What a vitamin B6 enzyme asks of a small helical binder

The target is pyridoxamine 5'-phosphate oxidase from Xanthomonadaceae, possibly one domain of it. This enzyme family makes pyridoxal 5'-phosphate, the active form of vitamin B6. The binder is a 74-residue minibinder.

Target sequence: MPHAMPIRSAPDWLDADRAAFMQAAVSMSLGARDAALRPSVTRGVGCRVLADGEVRVFVNAALAGPLADDVATNGQVAVVFSDIVSHRTLQVKATDARVQALDAEDHAAVDAYVRAFGATVVGYGYPEAIPLAILHAPPEDRIAIVCHPREGFEQTPGPQAGQRLEGAR

Starting binder sequence: MSRKELSEYFLALELLKPLIGLAKKNPKFAKALKKLFKEFKKDGNKITEKFWEKLKKLFFYYIFGDFDDFDFDD

Predicted structure:
């Protein structure tokens, strides 16, 4: 029989709790760099974590500056997820990142995220105009940054900050 | 304020939170962040293009984690 391709599975550290956190109404910041190590940064507007450990982070291309080009060139990305209320912070890093179009489930995830995180920002005390300006974009402006993160880091302020994530037991 | 400027302003505020946390545990990084705040105050407490570029460099090192090769004086 011809052999099947190996089925990729999520790393042990990317467990259900962390996947739920990444997909929650939390802030998302993406960082990349070009060949001269000049950094690029943009805001994420939603995330999906698939059963095989694929992470899909959505951005508004008009606001992304050079980040999409940098990712397409070298595959390097880090994403920082932070709850603006609790300050829980998770960082993931990948070297296989690529730019893709959104599918229908991706668009639905962005719509849900923009509503939920926008409400969180307003509940924190910001005017409604703020989340509308920084989160909202027409669907055709959306791109996905897609990767299988190789590393994760605890970055919640406190004694555990900077520690590489390990699998739960 | 344009949509792009507003987005950059709020992204900058969000980036500062984790950087302050890292500075408490990393003296070399704390020195760099202190220098950035000193320049910020000297420039009138404004998010200038120069401030934004330096903030992106510090965030880059936060997310990629290699401070031994980082030159904070550029």
């Amino acid at each position: 029989m011809p052999h099947a391709m190996p089925i990729r599975s999520a790393p042990d550290w990317l467990d259900a709790d962390r996947a739920a956190f990444m997909q929650a109404a939390v802030s998302m910041s993406l960082g990349a760099r070009d060949a001269a190590l000049r950094p690029s940064v943009t805001r994420g507007v939603g995330c999906r974590v698939l059963a095989d450990g694929e992470v899909r982070v959505f951005v508004n291309a008009a606001l992304a500056g050079p980040l999409a080009d940098d990712v397409a060139t070298n595959g390097q990305v880090a994403v920082v997820f932070s709850d603006i209320v609790s300050h829980r912070t998770l960082q993931v890093k990948a070297t296989d990142a690529r730019v893709q179009a959104l599918d229908a489930e991706d668009h639905a995830a962005v719509d849900a995220y923009v509503r939920a995180f926008g409400a969180t920002v307003v509940g924190y005390g910001y005017p409604e105009a703020i989340p509308l300006a920084i989160l909202h974009a027409p669907p055709e402006d959306r791109i996905a940054i897609v990767c299988h993160p190789r590393e994760g880091f605890e970055q919640t302020p406190g004694p555990q900050a900077g520690q590489r994530l390990e699998g739960a037991r | 304020m344009s949509r792009k400027e507003l987005s950059e302003y709020f992204l900058a505020l969000e980036l500062l939170k984790p950087l302050i946390g890292l500075a408490k545990k990393n003296p070399k990084f704390a020195k760099a962040l202190k220098k950035l705040f000193k320049e910020f105050k000297k420039d009138g407490n404004k998010i200038t293009e120069k401030f934004w570029e330096k903030l992106k460099k510090l965030f880059f090192y936060y997310i990629f984690g290699d401070f031994d090769d980082f030159d904070f004086d550029d």

The binder meets the target with two of its helices. Along helix 1, R3, L6 and F10 lie against a target helix that includes I130, A133 and I134. Further on, L11 sits on the target strand residues V41, T42 and R43, E14 forms a salt bridge with R43, and K25 reaches a loop around P159. Helix 3 lays K56, F59, F60, Y62, I63 and F64 over target strands, touching residues such as G31, R33, P39, V41 and V80. The site is therefore largely greasy, with a few polar and charged spots.

The structures are modelled, and each effect below is read from a predicted interface score; nothing here has been measured in a lab.

Each mutant is compared with the working design, the best one so far.

1. Can you tell me whether K56H improves or worsens binding to the target? K56 is on helix 3 of the binder, where its side chain lies against P39 and V41 of the target.
Prediction: Worsens it. The model finds no settled position for H56, and the working design keeps K56. Histidine is shorter than lysine, so it probably covers P39 and V41 less well.

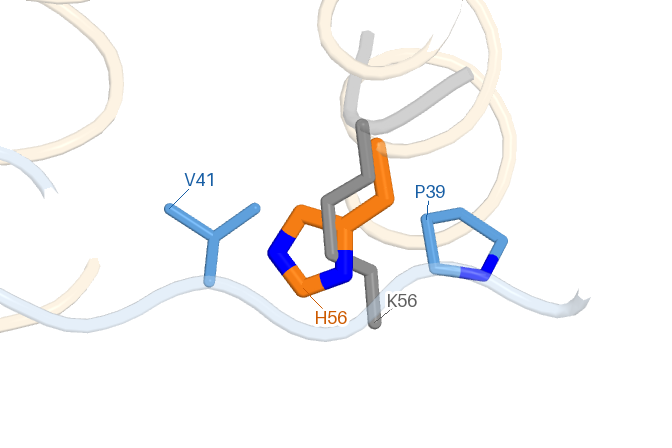
K56H in close-up, with the old side chain in gray, the new one in orange and target residues P39 and V41 in blue. Each close-up shows one of several predicted models, with close polar atoms joined by dashes; the text follows the consensus of the predictions, so the two can differ.

2. Tell me whether F59N leaves the binder binding the target better or worse than the working design. F59, also on helix 3, packs against S29, V41 and V80 of the target.
Prediction: Worse. N59 has no reliable placement in the model, and the change is dropped. A small polar side chain is likely a poor stand-in for an aromatic ring beside two valines.

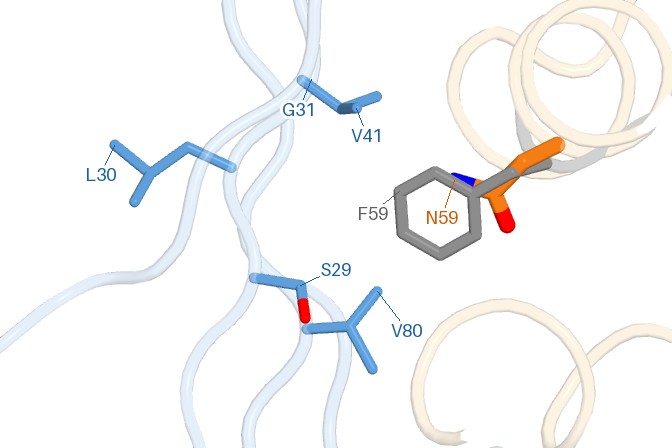
F59N in close-up, with target residues S29, L30, G31, V41 and V80.

3. True or false: with R3Q, the binder no longer binds the target as well as the working design. R3, near the start of helix 1, hydrogen-bonds to the backbone of the target's A133 and H136 and also packs on A133.
Prediction: False; it binds just as well. Q3 loses both hydrogen bonds but rests against A133 and H136, while the binder's K25 gains contact with A161. The packing that remains may be enough to hold the score level. R3 stays in the working design.

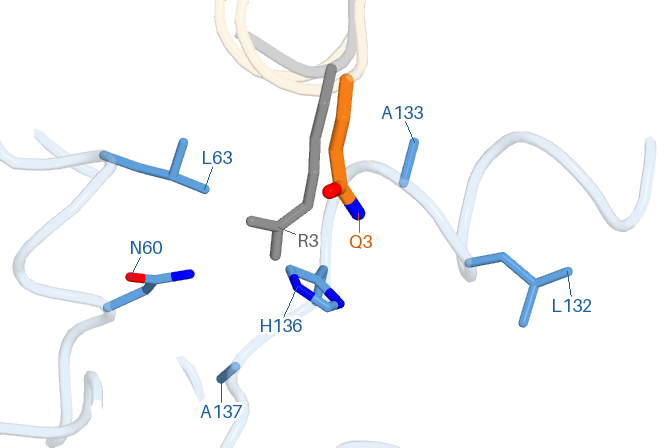
R3Q in close-up, with target residues N60, L63, L132, A133, H136 and A137.

4. Can you tell me whether L6M improves or worsens binding to the target? L6, on helix 1, nestles against I130 and A133 of the target helix.
Prediction: Neither; it looks neutral. M6 touches the same two residues, though the binder's F64 loses its contact with G31. Leucine and methionine are both greasy and similar in size, which probably explains the tie. L6 is kept.

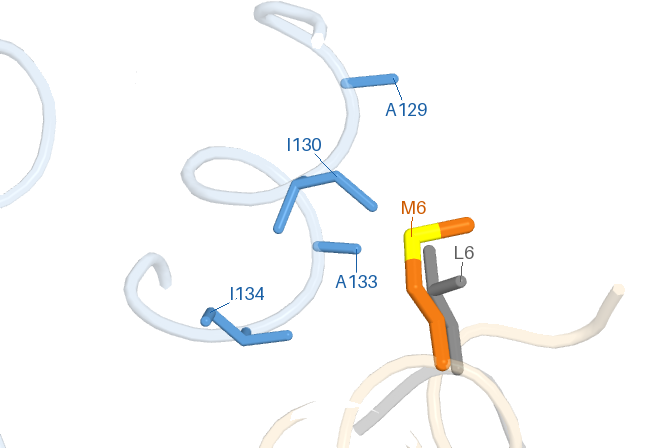
L6M in close-up, with target residues A129, I130, A133 and I134.

5. Tell me whether G21S leaves the binder binding the target better or worse than the working design. G21 lies on helix 1 and has no steady contact with the target.
Prediction: Better. The change is carried forward. S21 only grazes P157 of the target. Nearby, K25 now hydrogen-bonds to the backbone of G158 instead of P159, and the salt bridge between the binder's E14 and the target's R43 is gone. These contacts don't explain the gain.

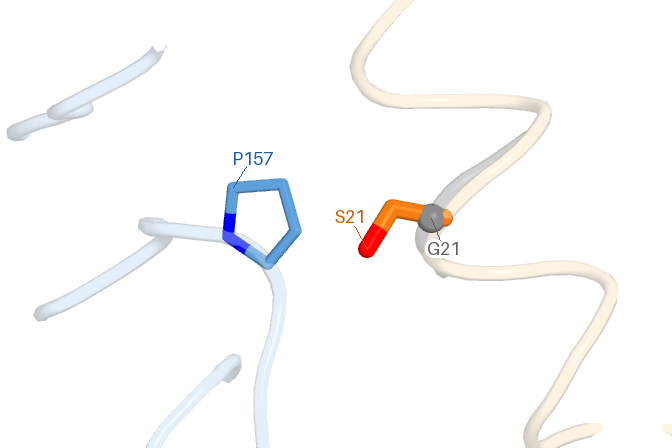
G21S in close-up, with target residue P157.

6. True or false: with K17R, the binder no longer binds the target as well as the working design. K17, on helix 1, makes only light contact with I84 and H87 of the target.
Prediction: False; it binds about equally well. R17 packs on H87 and hydrogen-bonds to it, yet the score hardly moves. Both side chains are long and positively charged, so the swap may simply be a mild one. K17 remains.

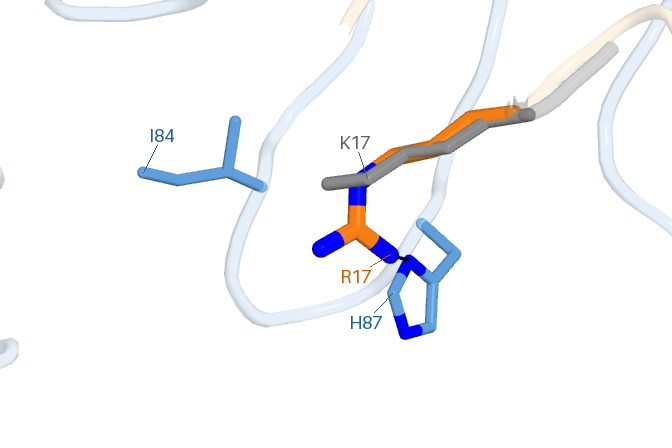
K17R in close-up, with target residues I84 and H87.

7. Can you tell me whether R3F improves or worsens binding to the target? As before, R3 hydrogen-bonds to the backbone of A133 and H136 and packs on A133.
Prediction: Worsens it. F3 packs on both A133 and H136, but the binder's S7 loses its contact with L63, and R3 is retained. Q3 also gave up the hydrogen bonds without a penalty, so their loss alone can't be the explanation. More likely, this spot prefers a polar side chain to a greasy ring.

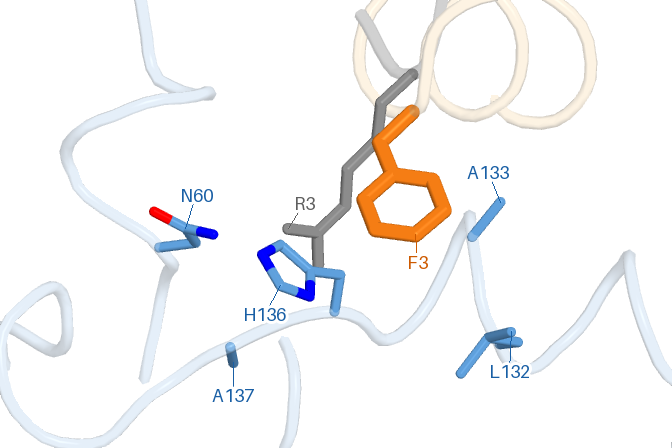
R3F in close-up, with target residues N60, L132, A133, H136 and A137.

8. Tell me whether E14R leaves the binder binding the target better or worse than the working design. E14, midway along helix 1, hydrogen-bonds to S27 of the target, with the positively charged R43 close by.
Prediction: Much worse. R14 is not placed with any confidence, and E14 stays. The change swaps a negative charge for a positive one near R43, which is probably unfavorable.

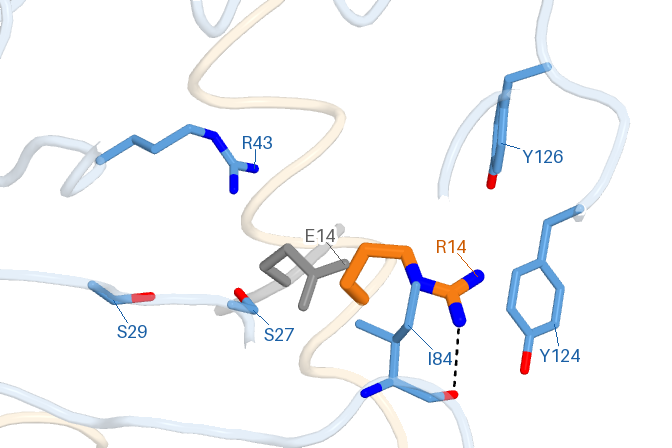
E14R in close-up, with target residues S27, S29, R43, I84, Y124 and Y126.

9. True or false: with E14L, the binder no longer binds the target as well as the working design. The position is the same, and so is the starting contact, E14's hydrogen bond to S27.
Prediction: True, it binds far less well. L14 has no dependable position either, and the change is discarded. Leucine carries no charge to clash with R43, so losing the acidic group is likely costly in itself.

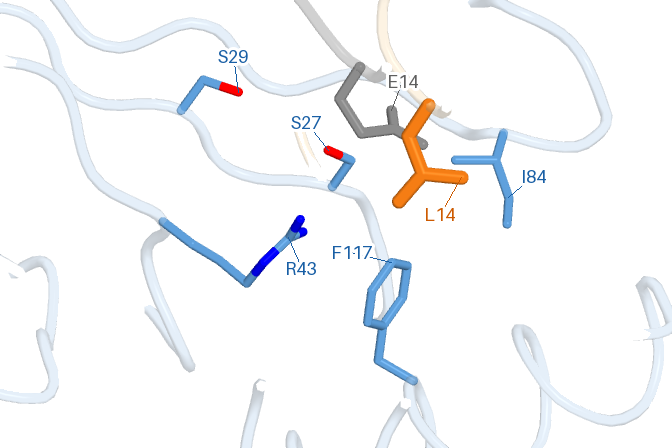
E14L in close-up, with target residues S27, S29, R43, I84 and F117.

10. Can you tell me whether S7F improves or worsens binding to the target? S7, on helix 1, is a small side chain that touches L63 of the target.
Prediction: Improves it, by a large margin. F7 joins the working design. It keeps L63 and adds R43 and I134. Around it, L6 gains A129, F10 gains F117, and E14 forms a salt bridge with R43, while the backbone of the binder's I63 loses its hydrogen bond to Q91. The likely reason is size: a large aromatic ring covers greasy surface that serine can't reach.

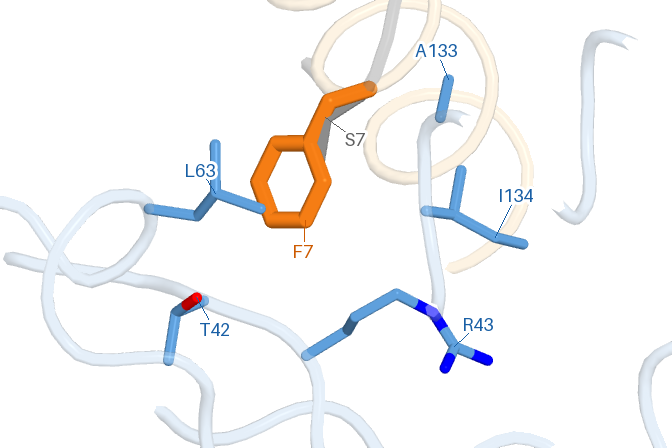
S7F in close-up, with target residues T42, R43, L63, A133 and I134.

11. Tell me whether L11E leaves the binder binding the target better or worse than the working design. L11, one helical turn after F7, packs on V41, T42 and R43 of the target.
Prediction: Far worse. E11 forms a salt bridge with R43 and touches I134, but it no longer packs on V41 or T42. Elsewhere, R3 loses its contacts with A133 and H136, and L6 trades A129 for P127, while F7 gains A133 and F59 gains S29. A charged group is probably a poor replacement for a greasy one here, even with R43 in reach. L11 is restored.

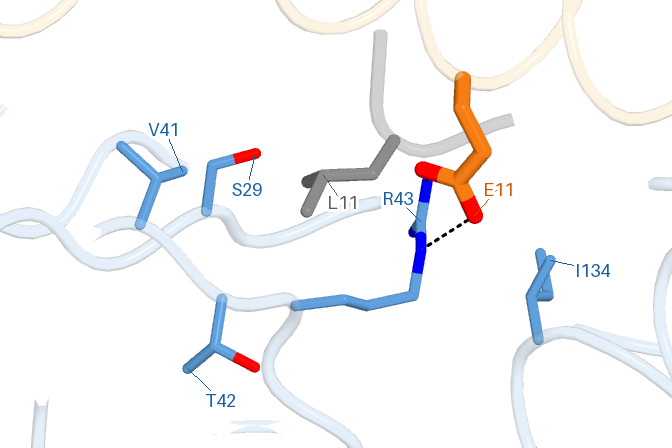
L11E in close-up, with target residues S29, V41, T42, R43 and I134.

12. True or false: with K17R, the binder no longer binds the target as well as the working design. The change is now tried alongside F7, where K17 hydrogen-bonds to S82, H87 and the backbone of D83, and packs on H87.
Prediction: False; it binds about as well. R17 keeps a hydrogen bond to H87 and packs on I84, but loses the bonds to S82 and D83. The positive charge is preserved, which may matter more than the exact set of partners. K17 is left in place.

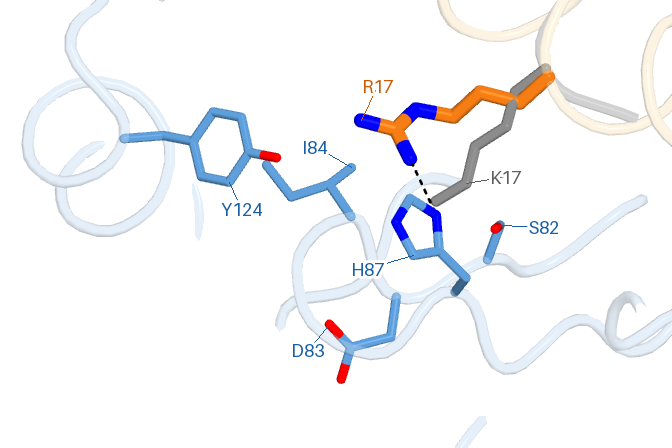
K17R in close-up, with target residues S82, D83, I84, H87 and Y124.

13. Can you tell me whether Y62H improves or worsens binding to the target? Y62, on helix 3, packs against V80 and Q155 of the target.
Prediction: Worsens it. H62 still touches Q155 but not V80, and Y62 is kept. Histidine's ring is smaller and more polar than tyrosine's, which probably suits this spot less well.

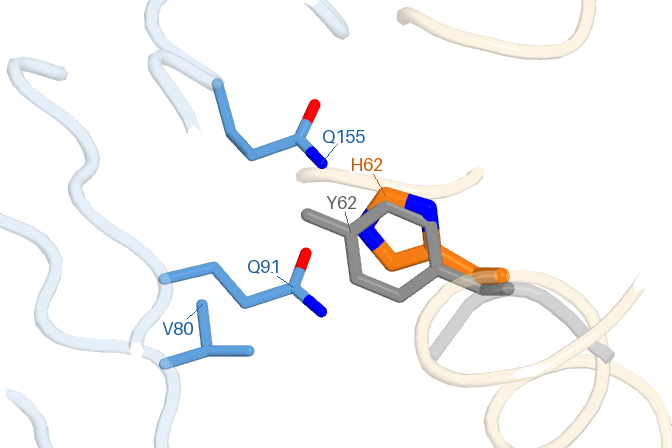
Y62H in close-up, with target residues V80, Q91 and Q155.

14. Tell me whether F7Y leaves the binder binding the target better or worse than the working design. F7 packs on R43, L63 and I134 of the target.
Prediction: Neither; binding looks about equal. Y7 keeps all three contacts and adds hydrogen bonds to T42 and to the backbone of L63. In exchange, the binder's L11 and W52 both lose contact with V41. The polar gains and greasy losses may cancel out. F7 stays.

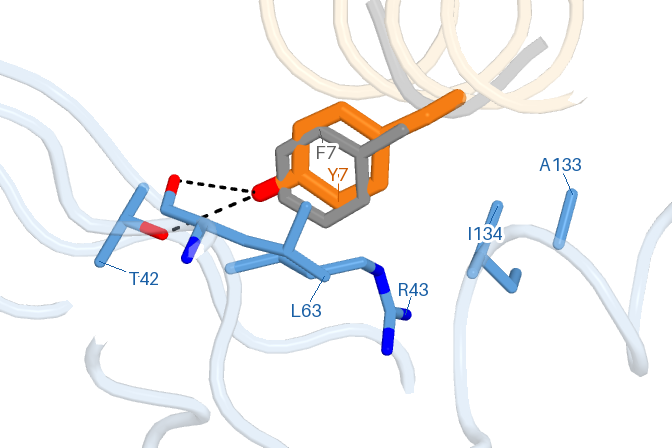
F7Y in close-up, with target residues T42, R43, L63, A133 and I134.

15. True or false: with Y62F, the binder no longer binds the target as well as the working design. Y62 again starts out packed on V80 and Q155.
Prediction: False; it binds just as well. F62 keeps Q155 and loses V80, as H62 did, so that lost contact doesn't separate the two mutants. The backbone of I63 regains its hydrogen bond to Q91. Phenylalanine keeps the six-membered ring, which is probably what counts more than tyrosine's hydroxyl. The working design still carries Y62.

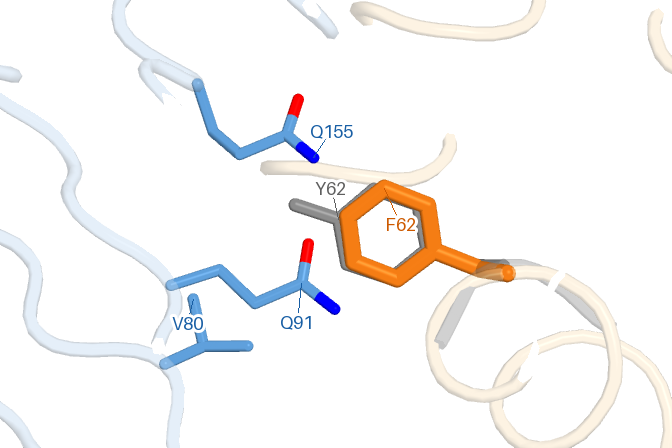
Y62F in close-up, with target residues V80, Q91 and Q155.

16. Can you tell me whether F60I improves or worsens binding to the target? F60, on helix 3, packs on R33, L37 and P39 of the target.
Prediction: Worsens it. I60 touches G31, A32, R33 and P39 but misses L37. The binder's K57 gains P39, and Y62 gains a hydrogen bond to Q155, yet none of this rescues the score. Isoleucine is smaller and lacks an aromatic ring, a likely drawback here. F60 is retained.

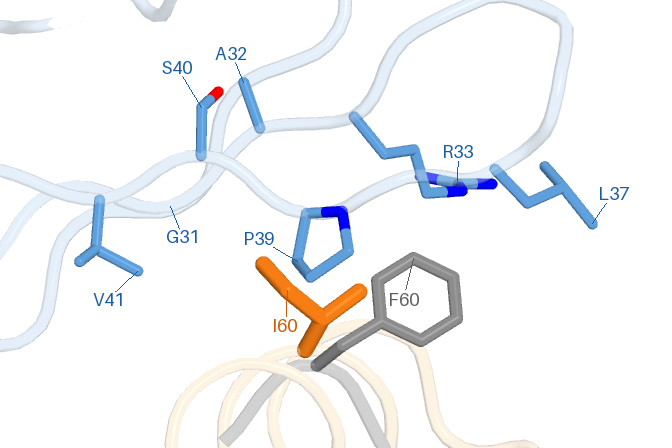
F60I in close-up, with target residues G31, A32, R33, L37, P39, S40 and V41.

The best design overall is the starting binder with G21S + S7F, predicted to bind far better than the start.

Final binder sequence: MSRKELFEYFLALELLKPLISLAKKNPKFAKALKKLFKEFKKDGNKITEKFWEKLKKLFFYYIFGDFDDFDFDD

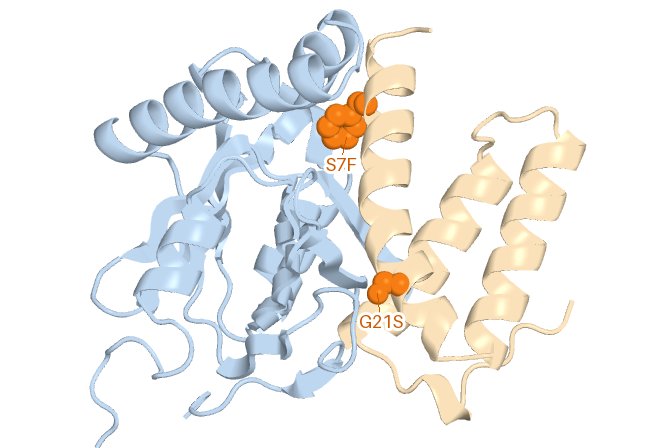
The whole final complex, with the target in pale blue, the binder in pale orange and the side chains that differ from the start as orange spheres.

What does this target want from a binder? The predictions favor a greasy face on helix 1 with an acid set into it. Position 7 wants a large aromatic ring against R43, L63 and I134; phenylalanine and tyrosine score alike. Position 11 favors leucine over glutamate, even though glutamate can pair with R43. Position 14 needs its glutamate, near S27 and R43: both arginine and leucine are predicted to cost a great deal.

On helix 3, aromatic rings do much of the work. Phenylalanine is favored at 59 over asparagine and at 60 over isoleucine. Position 62 accepts tyrosine or phenylalanine, but not histidine without a loss. At 56, lysine is preferred to histidine beside P39 and V41.

Other positions are more forgiving. Leucine and methionine tie at 6, and lysine and arginine tie at 17. Position 3 takes arginine or glutamine, while phenylalanine is predicted to be worse. Serine at 21 helps, for reasons the contacts leave open.

The things to avoid are a lost acid at 14, a charge in place of leucine at 11, and small or polar replacements for the rings on helix 3. A new contact is no guarantee either: several mutants gain one and still score no better.